Client: The target is 7,8-dihydroneopterin aldolase from Bacteroidota: MENRITINDIRSYAFHGCMAEEEKTGAFFRTDVEMETDFRQAAENDDISGTVNYAAVYGIVQAEMKIRSRLIENVAYRIFVSIKKTFPQIKHLRIRVAKLNPPMDGNVGSAAVEIND

The starting nanobody, numbered sequentially, is: DVQLVESGGGLVHPGGSLRLSCAASGRTSSIDAMGWFRQAPGKDREFVAAILWKGGTTYYADSVQGRFTISRDNDKNSVYLQMNSLKPEDTAVYYCAAEVETSSGSGSTYFGYWGRGTQVTVSS

Co-folded model of the target and the binder:
């Protein structure tokens, strides 16, 4: 049985990147979270304590996005670890972090990393 | 193909206020976000504030959070920056910038359209 909670299109303005100008100018980022967890008991009993609080997950994402990383992989990893630690009931976690309109040569709409277990 | 014109800069004492305006013209229908950046003499250009055109979500640099407010008027294709509690370190040329969604699928411009800037000087 696949029971999933998704939080899509979390928008942040953040300063991740290796280039010196990125530290000052920043960019928009998009984070998407997908969590597999058994929330059947919470769903049957209308009990918030039996599921993953998606507002808390949103808070984790935003808090980690405020901490500048040189690599998008590093911020994605920190988000992944923090969510798994906070909600050990998550069976599978997928995190996608994308830098929108990255400051690079060429026409690139986004650059993204994805971590899943 | 988007033109941006800033106004509202000037000289103000510490603790004072200014309101900057930026009017967009040309192919404004593709504007995805607008923002303000600033550059002090001898320093890198830095982010100040941005607003998403749809939904109106706002973002601020830590150094201006709580003191500056970005807003928009979609009917006038304009963005504003209300600057309160100004400090000498806010002295800079302030640039309006626009990010547009490309229609060609060739990517996008990272705040690819810029105004000429307006000077803000905070001095005792």
């Amino acid at each position: 049985m696949e029971n999933r909670i998704t939080i899509n299109d979390i928008r942040s303005y953040a300063f991740h990147g290796c280039m010196a100008e990125e530290e000052k100018t920043g960019a928009f980022f998009r984070t998407d979270v997908e969590m597999e967890t058994d929330f059947r008991q919470a769903a049957e009993n209308d009990d918030i304590s039996g599921t993953v609080n998606y507002a808390a997950v949103y808070g984790i994402v935003q808090a980690e996005m405020k901490i500048r990383s040189r690599l998008i992989e590093n911020v994605a990893y920190r988000i992944f670890v923090s969510i798994k630690k906070t909600f050990p009931q998550i069976k599978h976690l997928r995190i996608r972090v994308a830098k929108l309109n990255p400051p690079m040569d060429g026409n690139v709409g986004s650059a993204a990393v994805e971590i899943n277990d | 193909d988007v033109q941006l014109v800033e106004s509202g800069g000037g000289l103000v004492h510490p603790g004072g206020s200014l309101r900057l305006s930026c009017a967009a013209s040309g192919r404004t229908s593709s504007i995805d976000a607008m923002g303000w950046f600033r550059q002090a003499p001898g320093k890198d250009r830095e982010f100040v504030a941005a607003i998403l055109w749809k939904g109106g979500t706002t973002y601020y640099a830590d150094s201006v959070q709580g003191r500056f407010t970005i807003s928009r008027d979609n009917d006038k294709n304009s963005v504003y920056l209300q600057m309160n509690s100004l400090k000498p370190e806010d002295t800079a040329v302030y640039y309006c910038a626009a990010e547009v969604e490309t229609s060609s699928g060739s990517g996008s411009t990272y705040f690819g359209y810029w105004g000429r800037g307006t000077q803000v000087t905070v001095s005792s």

Consultant: All structures and outcomes here are computer predictions, and real binding may differ.

Client: What does A33Y/E99R/S106G/Y110V do?

Consultant: It is predicted to diminish binding. In the starting design, our reference, A33 rests against target F28, E99 hydrogen-bonds to target N101, and Y110 to the target's G26 backbone. Valine cannot make that tyrosine's bond, and a ring at 33 may crowd F28, but the mutant has no reliable pose to check this against.

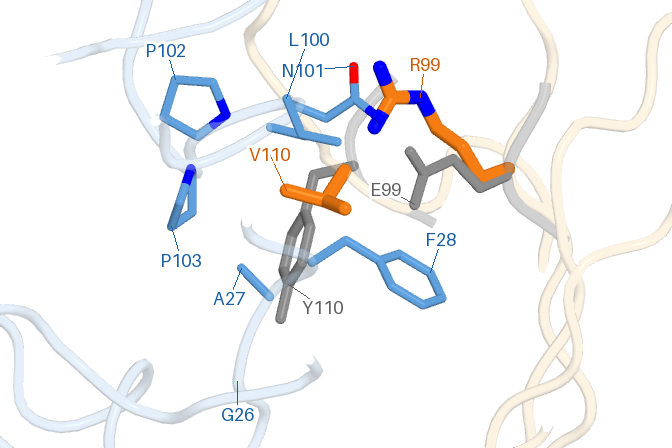
Y110V and E99R overlaid on the reference pose near target G26, A27 and N101, with old side chains gray, new ones orange and target residues blue. Only one of the repeated predictions is pictured each time, with dashes for its possible hydrogen bonds; a bond that most other predictions lack is treated as absent in the text.

Client: How about A33G/Y59M/S106D/S108T?

Consultant: This is predicted to be strongly deleterious, and the docking becomes uncertain. Y59 in CDR2 lies across target S12, Y13 and F28. Losing its flat ring and the A33 methyl could strip that aromatic patch of cover, though neither substitution is isolated.

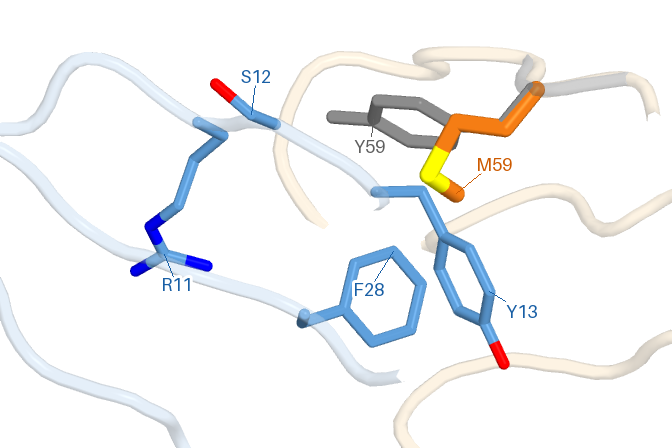
Y59M overlaid on the reference pose beside target S12, Y13 and F28.

Client: And A33P/S106N/Y110E/F111G?

Consultant: Predicted binding falls sharply, with no dependable pose. In the reference, the CDR3 rings Y110 and F111 cover target A27, N101 and F28. Glutamate and glycine offer little nonpolar surface in their place, and proline may distort CDR1.

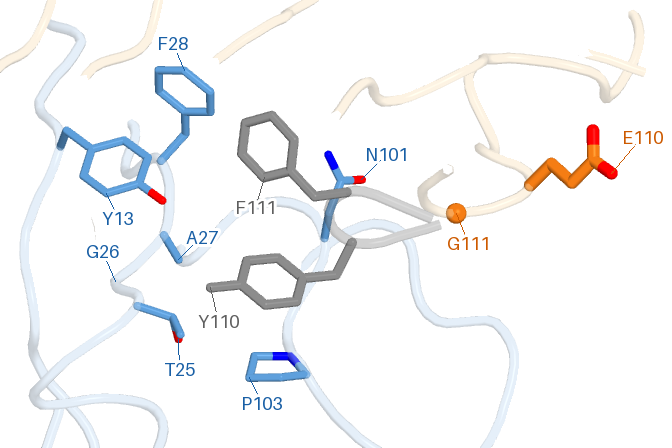
Y110E and F111G overlaid on the reference pose near target A27, F28 and N101.

Client: What about A50S alone?

Consultant: It is predicted to be highly deleterious. A50 in CDR2 only grazes target F28, yet the serine mutant cannot be placed with confidence. A hydroxyl may be unwelcome beside that ring, but so faint a contact hardly explains the size of the effect.

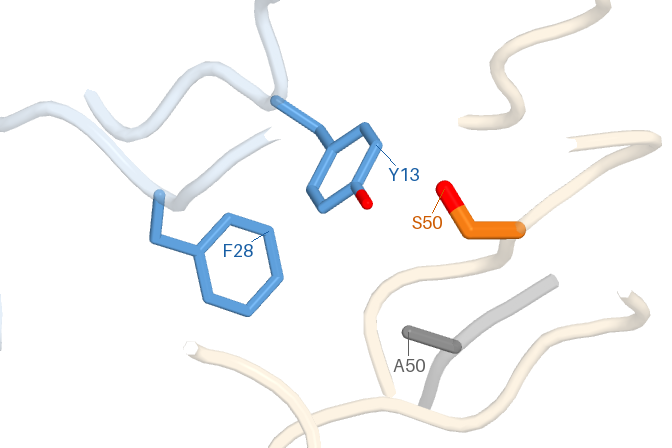
A50S beside target Y13 and F28.

Client: What happens with L52P/Y110F?

Consultant: The pair is predicted to diminish binding greatly, leaving the pose unresolved. L52 leans on target F28, and proline could both lose that contact and bend CDR2. Phenylalanine keeps the ring at 110 but lacks the hydroxyl for bonding to target G26. Either could matter.

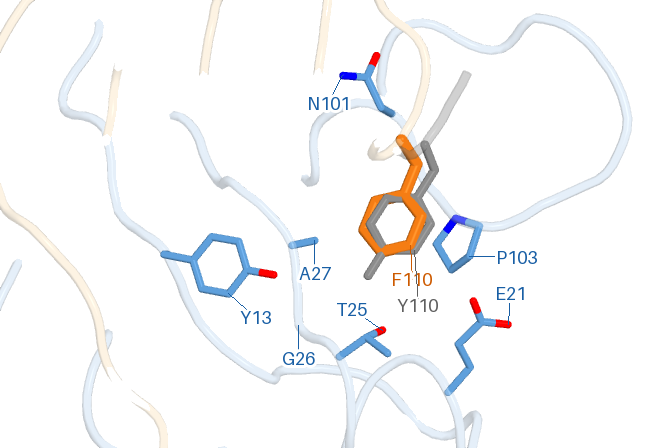
Y110F near target G26, A27 and N101.

Client: And S108G?

Consultant: That is predicted to boost binding, and it becomes the reference. Both serine and glycine merely brush target N101, but the nanobody repositions. A50 now presses on target F28, L52 and Y59 reach target R11, and Y110 leaves target G26 and A27 to lie against F28, L100 and N101. Glycine's flexibility may let CDR3 settle differently.

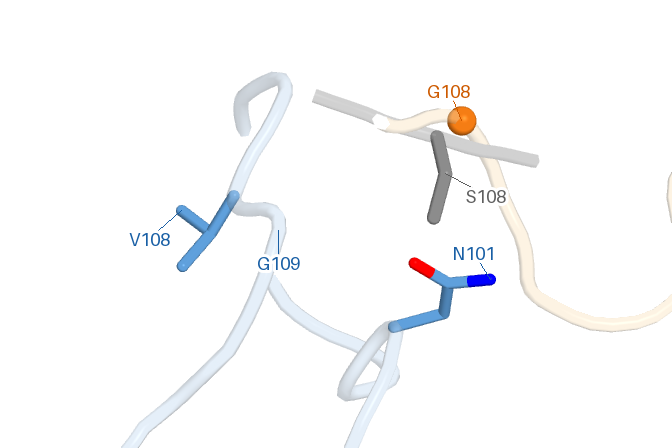
S108G near target N101, V108 and G109.

Client: What does Y110I do?

Consultant: It is predicted to be deleterious. Where tyrosine spans target F28, L100 and N101, isoleucine keeps only N101, and the pose moves. In this setting the shorter side chain apparently cannot reach the hydrophobic partners.

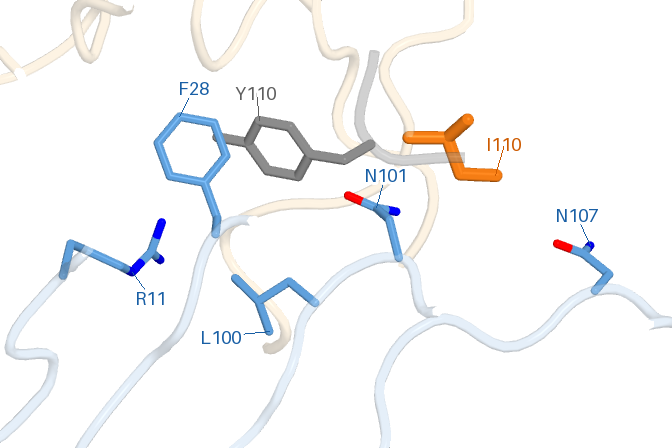
Y110I near target F28, L100 and N101.

Client: How does G108N/T109V fare?

Consultant: Modelled binding is diminished. N108 just skims target G109, and V109 turns a faint contact with target N101 into a backbone hydrogen bond. However, the binder shifts, A50 loses target F28, and Y110 loses both F28 and L100. The new bond seems a poor trade for that nonpolar contact.

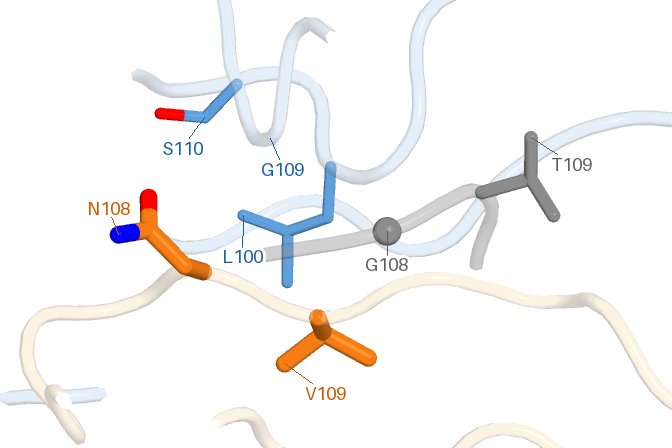
G108N and T109V near target L100, G109 and S110, with the reference overlaid on the mutant's pose.

Client: Next, D32Y/A33S/L52F/Y110G?

Consultant: The prediction is strongly deleterious, and no clear binding mode emerges. A33, L52 and Y110 all meet target F28 in the reference. Making one polar, enlarging another and deleting the third side chain plausibly spoils the fit around that ring.

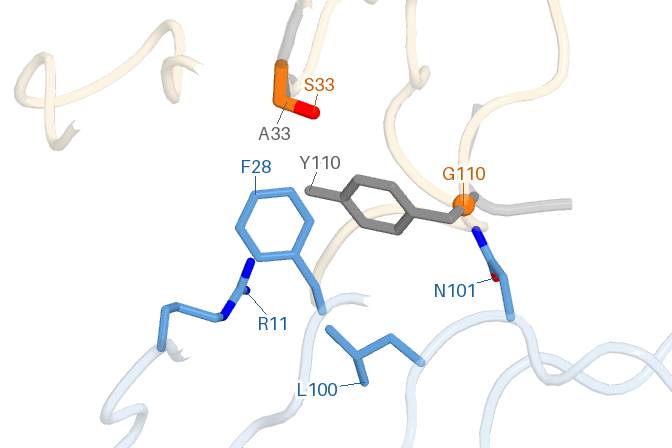
Y110G and A33S overlaid on the reference pose near target F28, L100 and N101.

Client: What about L52E/Y59N?

Consultant: Binding is predicted to diminish steeply, with no trustworthy pose. L52 contacts target R11 and F28, while Y59 bonds to the R11 backbone and covers S12, Y13 and F28. Glutamate could complement the arginine, but asparagine is probably too short and polar to replace the tyrosine.

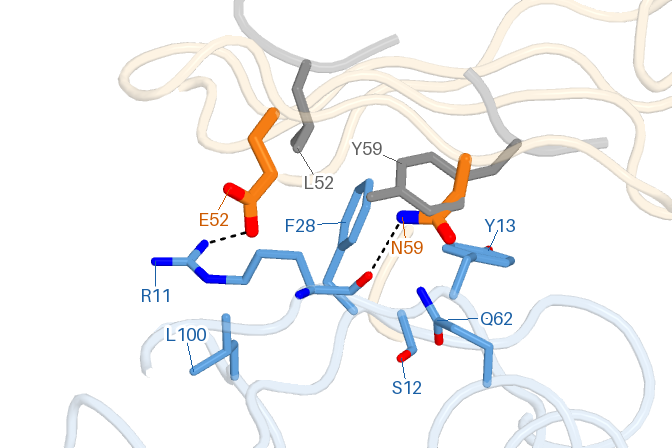
Y59N and L52E near target R11, S12, Y13 and F28.

Client: And Y110R?

Consultant: This one is predicted to be deleterious. Arginine gives up the tyrosine's contacts with target F28, L100 and N101 for A27 alone, and A50 slips off F28 as the pose changes. A charged tip seems ill suited to this largely nonpolar spot.

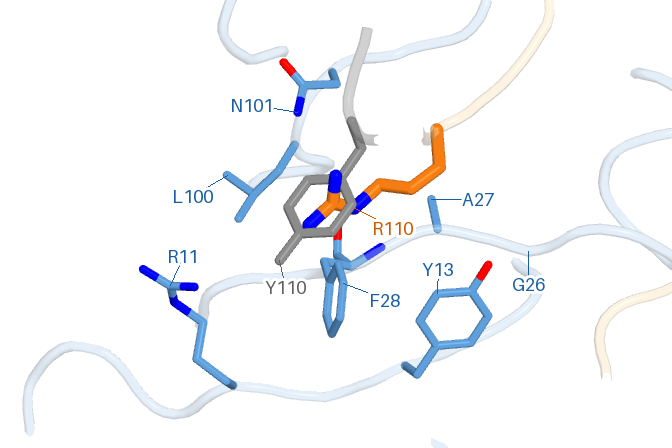
Y110R near target A27, F28, L100 and N101.

Client: What comes of A33G/T109N/Y110H/F111L?

Consultant: It is predicted to be very deleterious, and its placement is uncertain. Residues 33, 110 and 111 all touch target F28 in the reference and all shrink, so a looser enclosure of that ring is a reasonable guess.

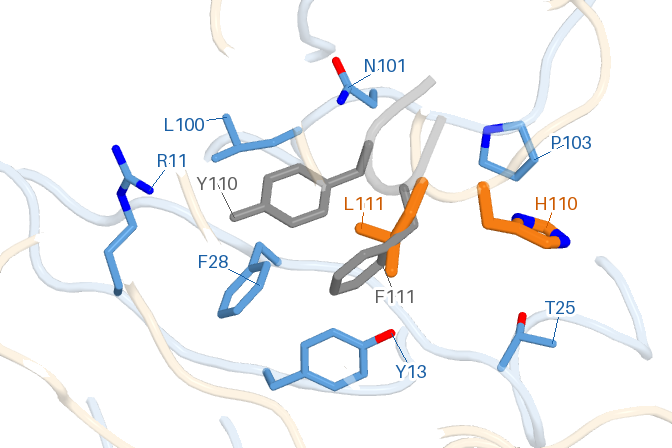
Y110H and F111L overlaid on the reference pose near target F28, L100 and N101.

Client: How about D32E/L52E/T102G/Y110I?

Consultant: This combination is predicted to be beneficial and becomes the reference. E52 forms a salt bridge with target R11 while keeping leucine's contact with F28. I110 sits against target A27, F28 and P103, replacing the tyrosine's L100 and N101 contacts. E32 and G102 only lightly touch the target.

The pose also changes. Framework residues E46 and F47 release target K24, and F47 leaves T25, which binder T109 and W114 take up. G108 bonds backbone to backbone with target E22, and F111 now meets Y13. Y110I alone and L52E with Y59N are both predicted to be deleterious, so context matters and no single substitution earns the credit.

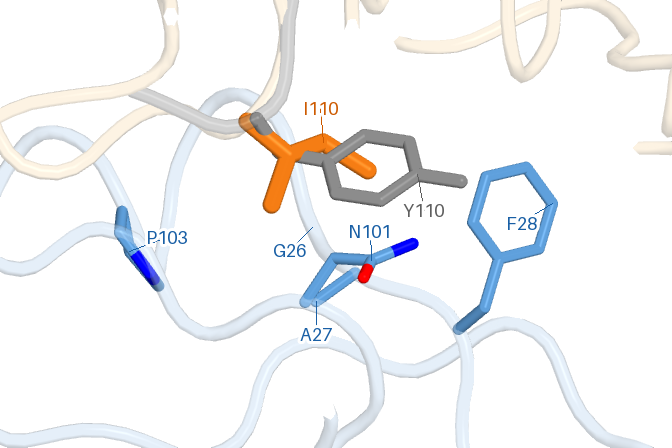
Y110I near target A27, F28 and P103, with the previous design overlaid on the mutant's pose.

Client: What does S104R do?

Consultant: It is predicted to be neutral, so the reference stays. S104 in CDR3 skirts the target loop from N101 to M104, and arginine hydrogen-bonds to the M104 backbone. That bond may only just repay the cost of pinning down a flexible side chain.

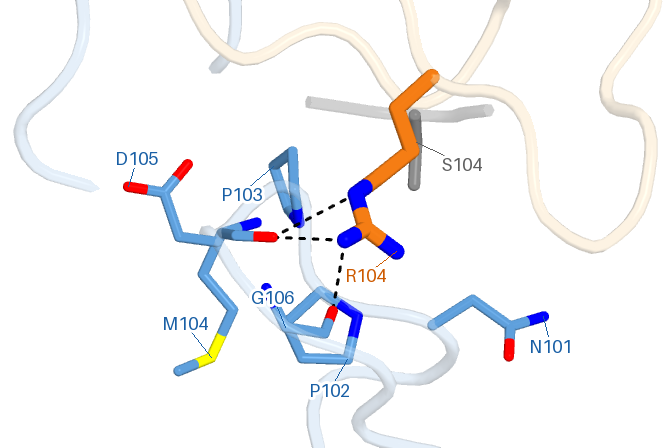
S104R beside the target loop from N101 to G106.

Client: And A33F/Y59L/G108I/F111L?

Consultant: A large drop in binding is predicted, without a credible pose. Leucines replace the rings of Y59 and F111, both of which contact target Y13. Phenylalanine may crowd target F28, and isoleucine may strain the backbone that bonds to target E22. Added or retained hydrophobicity seems insufficient without the matching shape.

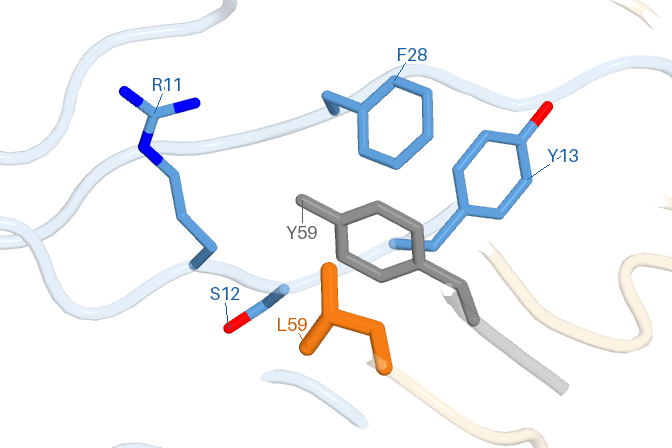
Y59L near target R11, S12, Y13 and F28.

Client: What about Y59K/G102R?

Consultant: That is predicted to be severely deleterious, and the pose is undetermined. Lysine removes the ring covering target Y13 and F28 and brings positive charge near R11. G102 has only a glancing contact with target N107, though arginine there could disturb CDR3.

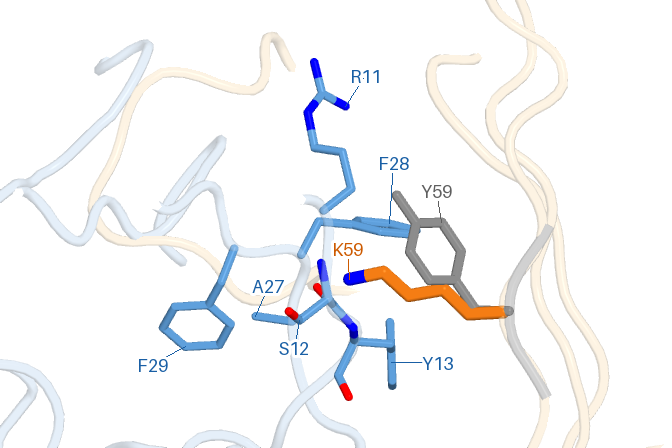
Y59K overlaid on the reference pose near target R11, Y13 and F28.

Client: How does G105A/F111M fare?

Consultant: It is predicted to diminish binding markedly. M111 loses the phenylalanine's contact with target Y13, and A105 loses glycine's slight touch on target P103. F47 returns to target K24 and T25, but A50 leaves F28, Y59 leaves R11, and the E52 salt bridge breaks. The ring at 111 may help hold the orientation, though G105A could contribute.

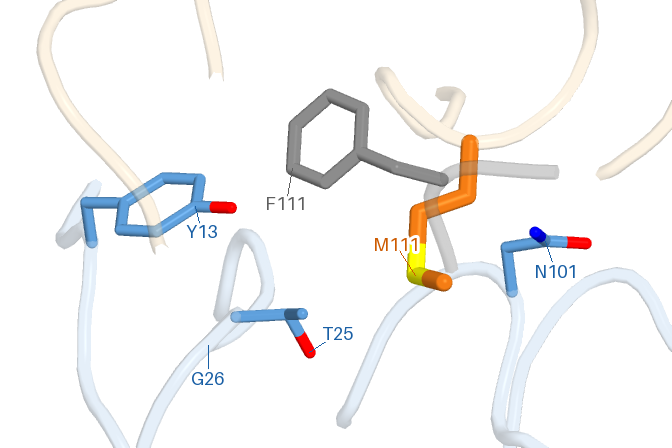
F111M near target Y13, T25, G26 and N101.

Client: And G55S/E99L?

Consultant: The pair is predicted to boost binding and is carried forward. L99 in CDR3 trades glutamate's hydrogen bond to target N101 for close contact with F28 and N101, while binder E32 takes over bonding to N101. Position 55 makes no lasting contact either way, so leucine's nonpolar cover is the likelier cause, though it is not isolated.

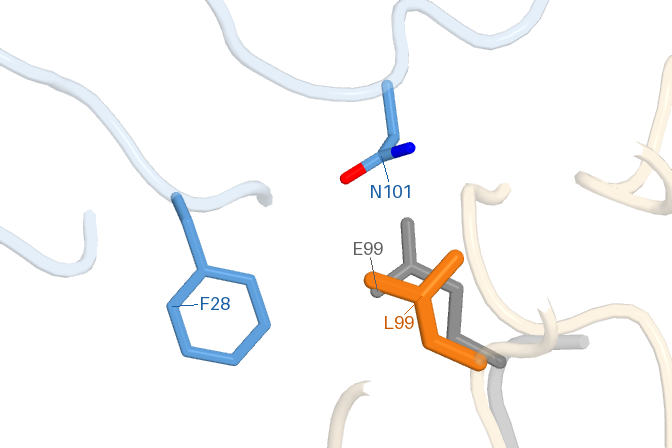
E99L beside target F28 and N101.

Client: Which design is best overall?

Consultant: The one carrying D32E/L52E/G55S/E99L/T102G/S108G/Y110I. It has a confidently modelled interface and is predicted to bind far better than the start: DVQLVESGGGLVHPGGSLRLSCAASGRTSSIEAMGWFRQAPGKDREFVAAIEWKSGTTYYADSVQGRFTISRDNDKNSVYLQMNSLKPEDTAVYYCAALVEGSSGSGGTIFGYWGRGTQVTVSS

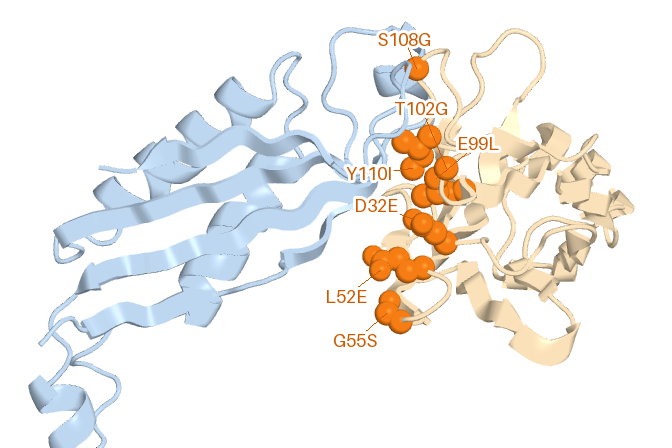
The final complex, with the target pale blue, the binder pale orange and side chains that differ from the start as orange spheres.

Client: So what does this target want from a binder?

Consultant: The predictions favor a snug nonpolar enclosure of target F28, with small alanines at binder positions 33 and 50, leucine at 99 and a hydrophobic residue at 110 whose best shape depends on the pose. They also favor aromatic rings around target Y13, supplied by binder F47, Y59 and F111, and a flexible glycine at 108.

Polar partners line the edges. Binder E52 pairs with target R11, E32 with N101 and T109 with T25, while framework D44 and D62 form salt bridges with target K24 and K66.

The predictions disfavor serine at 50, arginine at 110, and new hydrogen bonds that come at the expense of F28 contact. Every mutant replacing A33, Y59 or F111 is also predicted to diminish binding, although each carries other substitutions too.